# Substitutions in a nanobody against an NfeD-like protein

The target is an NfeD-like C-terminal domain-containing protein from Actinomycetes.

Target sequence: MARDASAVGRVGELVHPTRGADGPGEVKVRIRGASEIYLAWSEEPLPAGTAVLVVESRGARTVDVVPWSSPLPD

Starting nanobody, numbered sequentially along the chain: QLQLVESGGGLVQPGGSLRLSCAASGFTFSSFNMAWVRQPHGKGLEYIATILSGGNKTYYSDSVKGRFTISRDNAKNTLYLQMNSLKPEDTAMYYCARLASYKTGIPSYKGQGTQVTVSS

Modelled complex:
Amino acid sequence: MARDASAVGRVGELVHPTRGADGPGEVKVRIRGASEIYLAWSEEPLPAGTAVLVVESRGARTVDVVPWSSPLPD
Amino acid sequence: QLQLVESGGGLVQPGGSLRLSCAASGFTFSSFNMAWVRQPHGKGLEYIATILSGGNKTYYSDSVKGRFTISRDNAKNTLYLQMNSLKPEDTAMYYCARLASYKTGIPSYKGQGTQVTVSS
């Protein structure tokens, strides 16, 4: 089961842009080898293609995201 | 020169508490979202908590929600993690991370870490 909580802490890519408070976008996240798509809210508008970290689930396949540049240096 | 320096780790008994600090320099700390991530020995990085640049919004992974509190002091360029009700499963290297800024194109950056060991 790909629950919303399973996406938290994972990096994904926006496939539709976010509009800050004006509306969600969509993020694609890989979970256990499958791609899952969630509605995504962010504080600031972010365009499609942006790498993001999923920081919280709102339920109903809706998450909060922040920008994330991968990979992190060791 | 850009630095994130974590401190406050150590050995603690189960049920105990620790407060981690992360001193930031070489960038405008107040402009960046910040996070804590951890790496148990021999395992991958695990997201723990995020705090937005203004300090008004915080987010937590399910594994730490209710036990850990992320905070920041933008005047002191310092990020904090208060860890309560520690469990052996919390044993890991803890890293402070400056998250990417899309607006300016600045990538994520991670410090060198501080070790937390929870053991009897």

Every structure and binding outcome described here is computed rather than measured.

## Thr50 to Asn

Changing binder Thr50 to Asn is predicted to weaken binding, so the starting design remains the reference. Threonine rests against target Val55, while asparagine cannot be placed reliably. A polar amide is probably a poor partner for this hydrophobic surface.

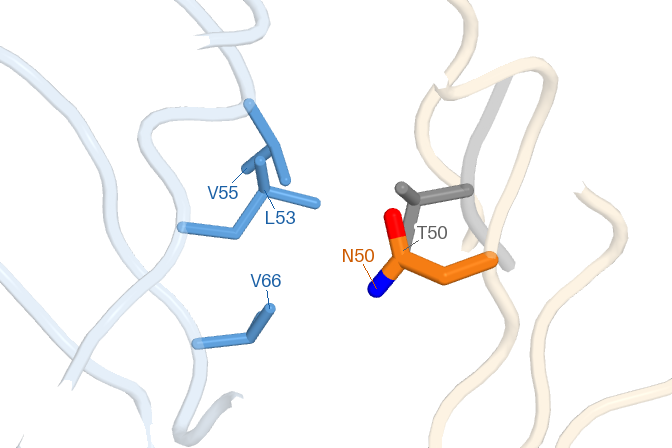
Thr50 to Asn, with the old side chain gray, the new one orange, and target Leu53, Val55 and Val66 blue. Dashes in these pictures mark polar contacts in a single prediction; only those that persist from model to model count as bonds in the text.

## Thr50 to Tyr and Tyr59 to Ile

The variant combining Thr50 to Tyr with Tyr59 to Ile underperforms in silico and is set aside. In the reference, both binder residues touch target Val55, and Tyr59 also reaches target Glu56 and Asp64. Neither replacement is positioned with confidence, and their effects cannot be separated.

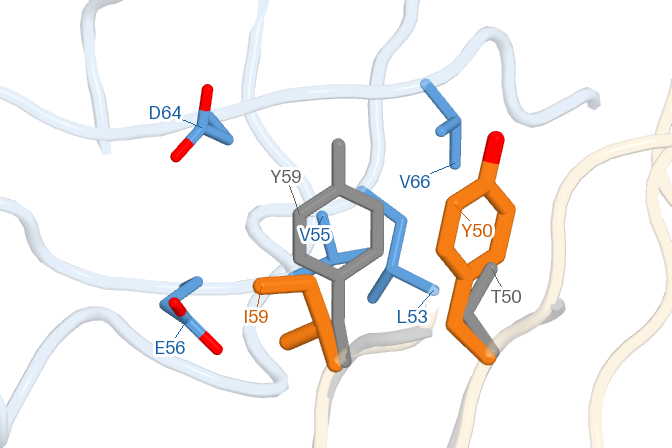
Thr50 to Tyr and Tyr59 to Ile, laid onto the reference pose near target Val55, Glu56 and Asp64.

## Lys57 to Tyr and Leu99 to Thr

With Lys57 to Tyr and Leu99 to Thr, predicted affinity falls sharply, and neither is kept. Binder Lys57 forms a salt bridge with target Glu43, and Leu99 meets target Val66 and Trp68. The variant's geometry is uncertain, but losing either the charge or the packing could contribute.

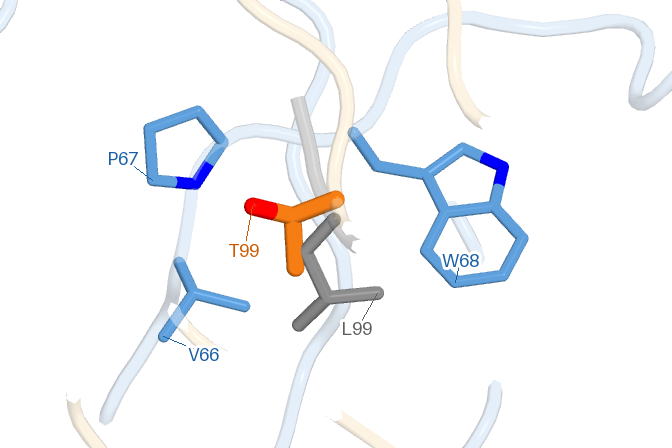
Leu99 to Thr, laid onto the reference pose beside target Val66, Pro67 and Trp68.

## Asn33 to Phe

Asn33 to Phe is predicted to strengthen binding and gives a new reference. Where asparagine only grazes target Val66 and Pro67, phenylalanine packs against both. The larger, nonpolar ring appears to cover surface that the short amide leaves unused.

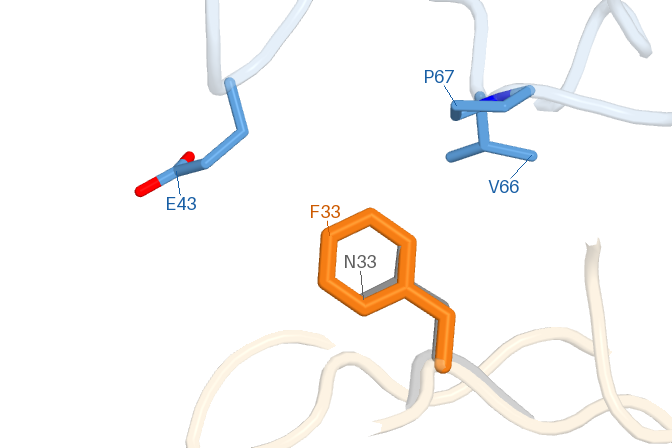
Asn33 to Phe, with target Glu43, Val66 and Pro67.

## Pro107 to Gly

Pro107 to Gly leaves predicted affinity about the same, and the reference keeps proline. Either residue makes only glancing contact with target Ser69, suggesting that the proline ring contributes little.

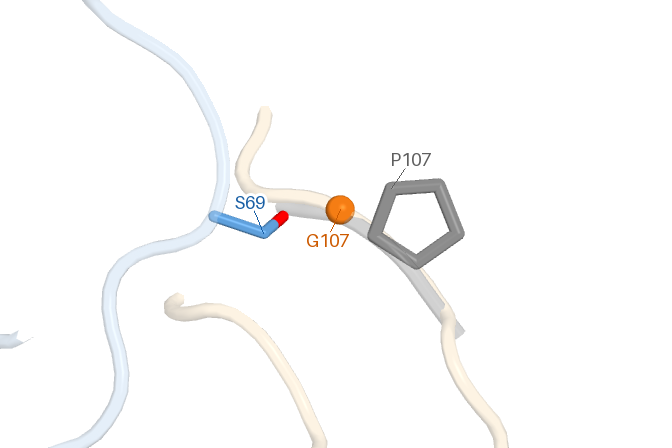
Pro107 to Gly beside target Ser69.

## Phe33 to Met, Tyr59 to His and Ala100 to Leu

Together, Phe33 to Met, Tyr59 to His and Ala100 to Leu are far inferior by the score, so the reference stands. The original residues pack around target Val66, Val55 and Trp68, respectively. With all these sites altered and no dependable model of the replacements, the loss cannot be assigned to any one.

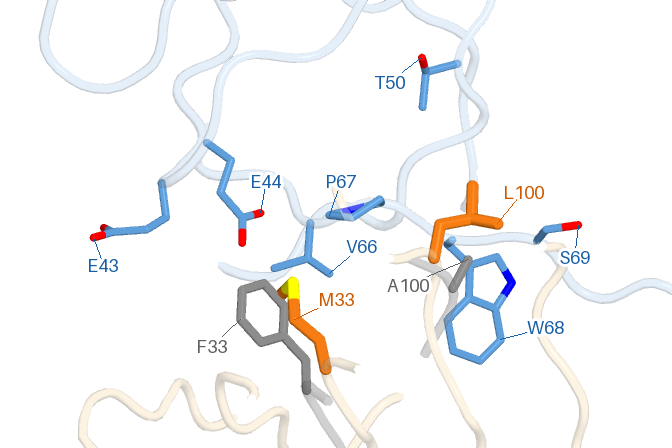
Phe33 to Met and Ala100 to Leu, with target Val66, Pro67, Trp68 and Ser69.

## Ala100 to Leu

Alone, Ala100 to Leu also underperforms severely in silico and is dropped. Alanine nestles against target Pro67, Trp68 and Ser69, whereas leucine retains only Pro67. A salt bridge between binder Lys65 and target Glu56 disappears too. The site seems to have room for a methyl group, with extra bulk displacing its neighbours.

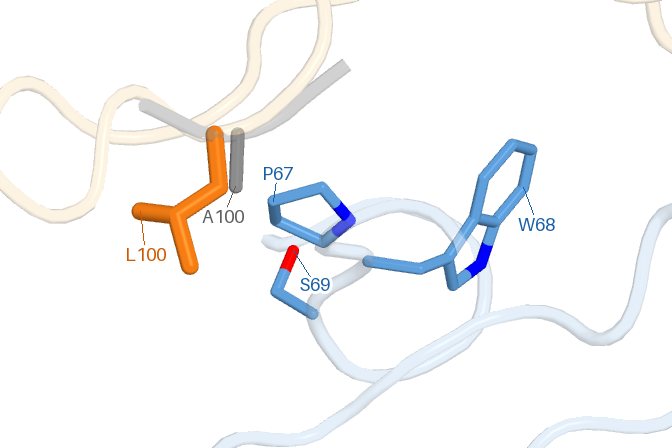
Ala100 to Leu, with target Pro67, Trp68 and Ser69.

## Thr50 to Lys, Leu99 to Asp and Ser108 to Gln

Predicted affinity falls steeply with Thr50 to Lys, Leu99 to Asp and Ser108 to Gln, and none is retained. In the reference, positions 50 and 99 between them cover target Val55, Val66 and Trp68, while Ser108 hydrogen-bonds to the target backbone at Ser69 and Ser70. Charges facing the nonpolar patch are a plausible cost, although the new arrangement is unresolved.

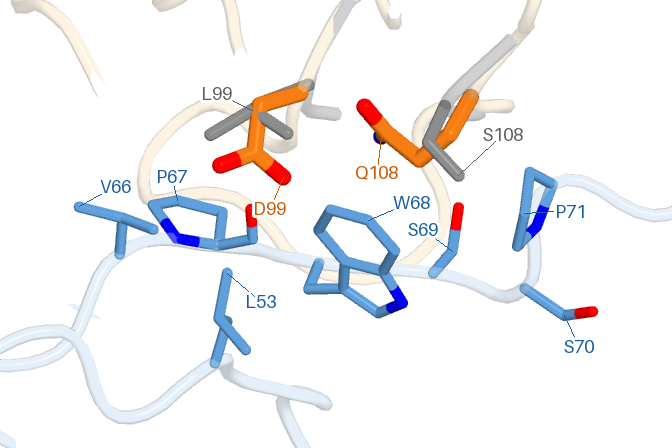
Leu99 to Asp and Ser108 to Gln, laid onto the reference pose near target Val66, Trp68, Ser69 and Ser70.

## Lys103 to Ala, Pro107 to Gly and Ser108 to Asn

The variant with Lys103 to Ala, Pro107 to Gly and Ser108 to Asn is comparable by the score, leaving the reference in place. It loses the salt bridges from binder Lys103 and Lys65 to target Glu44 and Glu56, along with the contact of Leu99 with target Val66.

In return, Asn108 meets target Trp68 while keeping a hydrogen bond to the Ser70 backbone, and binder Lys110 reaches target Pro73. Gly107 stays peripheral. The gains and losses may cancel.

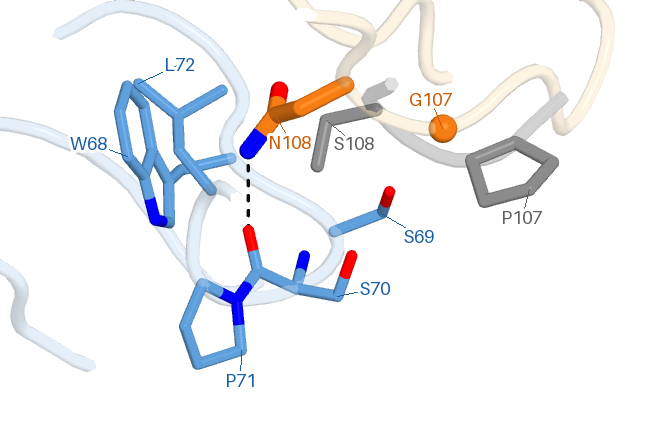
Pro107 to Gly and Ser108 to Asn, with target Trp68, Ser69 and Ser70.

## Ser108 to Leu

Ser108 to Leu is predicted to weaken binding greatly and is discarded. Serine hydrogen-bonds to the target backbone at Ser69 and Ser70, while leucine finds no well-defined placement. Since asparagine is tolerated here, the missing polar group is a likelier explanation than size alone.

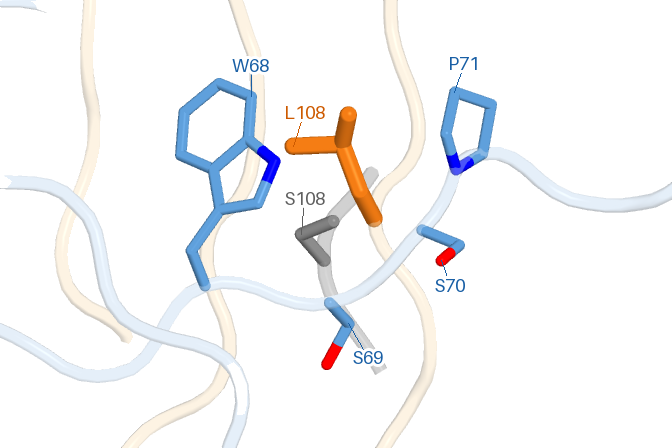
Ser108 to Leu, with target Trp68, Ser69, Ser70 and Pro71.

## Phe33 to Tyr and Pro107 to Gly

Phe33 to Tyr with Pro107 to Gly outperforms the reference in silico, and both are carried forward. Tyr33 keeps the packing on target Val66 and Pro67, and Gly107 still only brushes target Ser69.

Because Pro107 to Gly alone is neutral, tyrosine is the likelier contributor, though the contacts do not show why. The bridge from binder Lys65 to target Glu56 is again lost, which suggests it is dispensable.

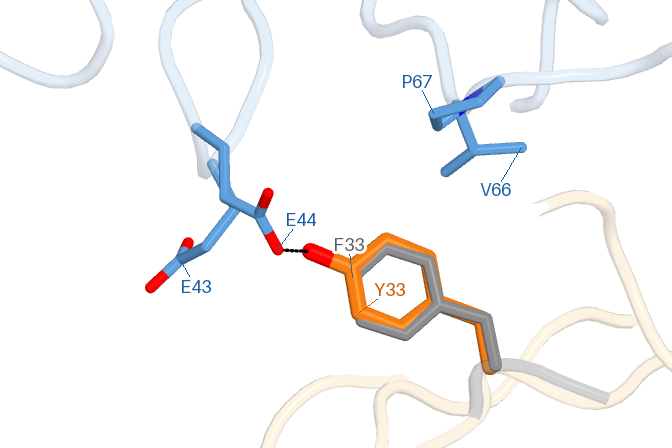
Phe33 to Tyr, with target Glu43, Glu44, Val66 and Pro67.

## Thr50 to Ile, Leu99 to Asn and Ser108 to Asn

With Thr50 to Ile, Leu99 to Asn and Ser108 to Asn, predicted affinity rises, and this variant becomes the reference. Position 50 exchanges target Val55 for Val66 and Trp68. Asn99 stays against target Trp68 and trades packing on Val66 for a hydrogen bond to the Pro67 backbone. Asn108 touches target Trp68 and Leu72 and hydrogen-bonds to both the backbone and side chain of Ser69.

Binder Ala35 and Val37 also close on target Trp68, while binder Tyr47 loses target Val8. Fuller enclosure of the tryptophan, flanked by hydrogen bonds, may explain the gain, but no single substitution can be credited.

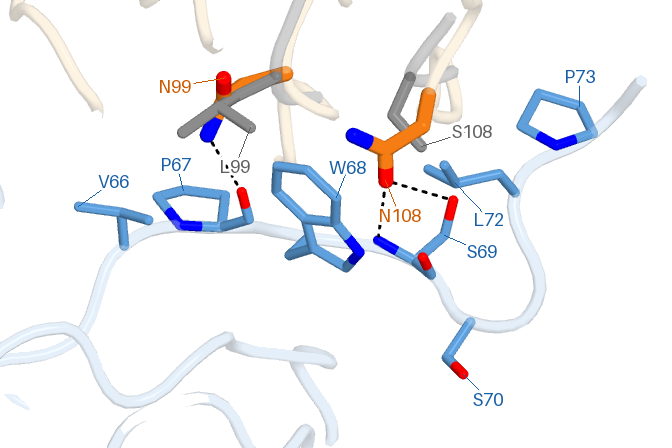
Leu99 to Asn and Ser108 to Asn, with target Pro67, Trp68, Ser69 and Leu72.

## Ile106 to Thr

Ile106 to Thr roughly matches the reference in silico and is not adopted. Neither residue contacts the target consistently. Binder Asn108 and Lys110 lose their packing on target Leu72, and Lys110 its salt bridge to target Asp74, so these outlying contacts appear to matter little.

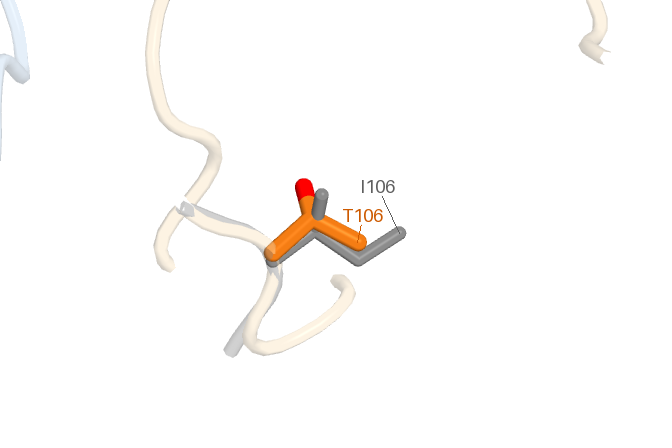
Ile106 to Thr, with no target residue close enough to be drawn.

## Tyr33 to Leu, Tyr59 to Met and Asn108 to Phe

Combining Tyr33 to Leu, Tyr59 to Met and Asn108 to Phe gives a variant far inferior by the score, and the reference holds. It removes the rings lying on target Pro67 and Val55, as well as the amide beside target Ser69. Any of these could matter, and the new side chains cannot be located with confidence.

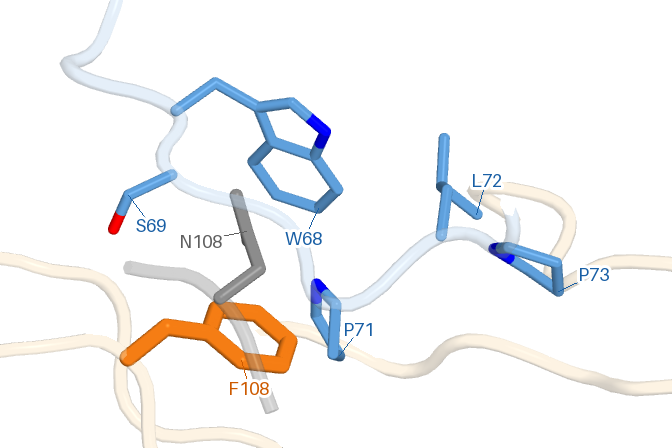
Asn108 to Phe, with target Trp68, Ser69 and Leu72.

## Tyr59 to Leu

Tyr59 to Leu causes a large fall in predicted affinity, so tyrosine stays. It spans target Val55, Glu56 and Asp64, whereas the placement of leucine is uncertain. A broad ring with a polar tip probably suits this mixed nonpolar and acidic surface better than a branched hydrocarbon.

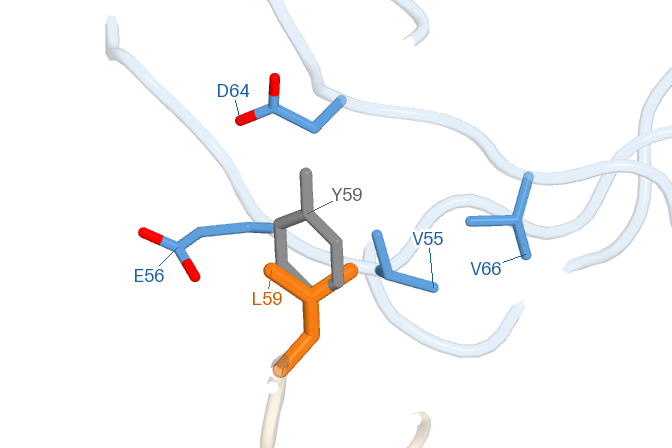
Tyr59 to Leu, laid onto the reference pose near target Val55, Glu56 and Asp64.

## Tyr102 to Leu

Tyr102 to Leu underperforms in silico and is not kept. Tyrosine lies against target Leu46 and Pro47 and hydrogen-bonds to the Pro45 backbone. Leucine touches target Leu46 and Pro67 but cannot supply that bond, which may account for part of the loss. Binder Asn108 also loses a hydrogen bond to target Ser69, and both it and Lys110 leave target Leu72.

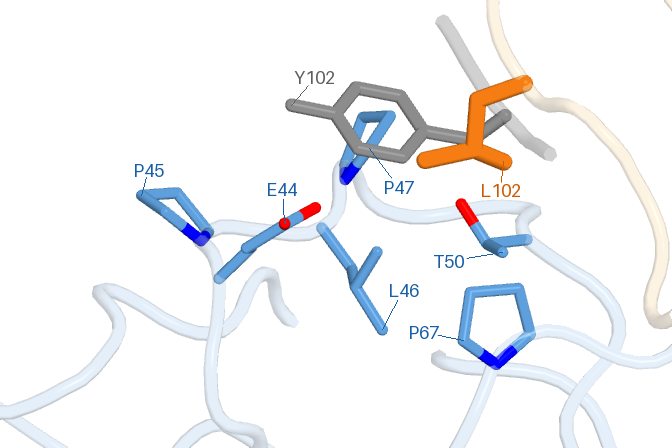
Tyr102 to Leu, with target Pro45, Leu46, Pro47 and Pro67.

## The final design and the target's preferences

The best design carries Asn33 to Tyr, Thr50 to Ile, Leu99 to Asn, Pro107 to Gly and Ser108 to Asn. It is far superior to the start by the score, and its interface is predicted with confidence.

Final sequence: QLQLVESGGGLVQPGGSLRLSCAASGFTFSSFYMAWVRQPHGKGLEYIAIILSGGNKTYYSDSVKGRFTISRDNAKNTLYLQMNSLKPEDTAMYYCARNASYKTGIGNYKGQGTQVTVSS

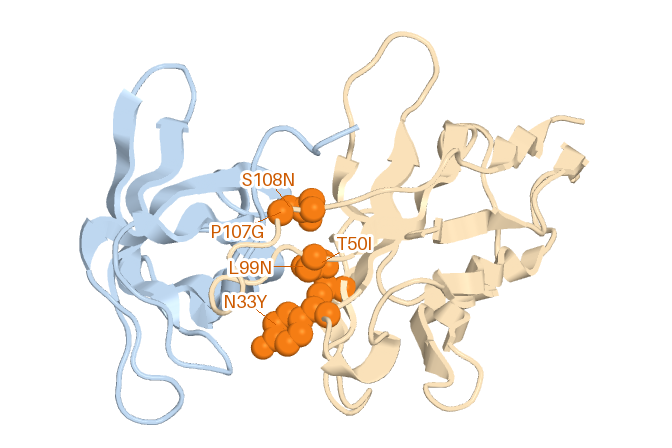
The final complex, with the target pale blue, the binder pale orange and side chains that differ from the start as orange spheres.

The predictions favor a binder that covers target Val55, Val66, Pro67 and Trp68 while hydrogen-bonding to the nearby backbone. On the binder, that means an aromatic ring at 33, tyrosines at 59 and 102, and a small residue at 100. Nonpolar Ile50 and the compact amides Asn99 and Asn108 are favored as a set around target Trp68. Binder Tyr47 and Leu52 also contact the target but are untested, while positions 106 and 107 appear tolerant.

The predictions argue against bulk at 100 and against leucine at 59, 102 or 108, where ring shape or hydrogen bonding seems to count for more than hydrophobicity alone. They also disfavor asparagine at 50 and, less certainly, charges at 50 and 99.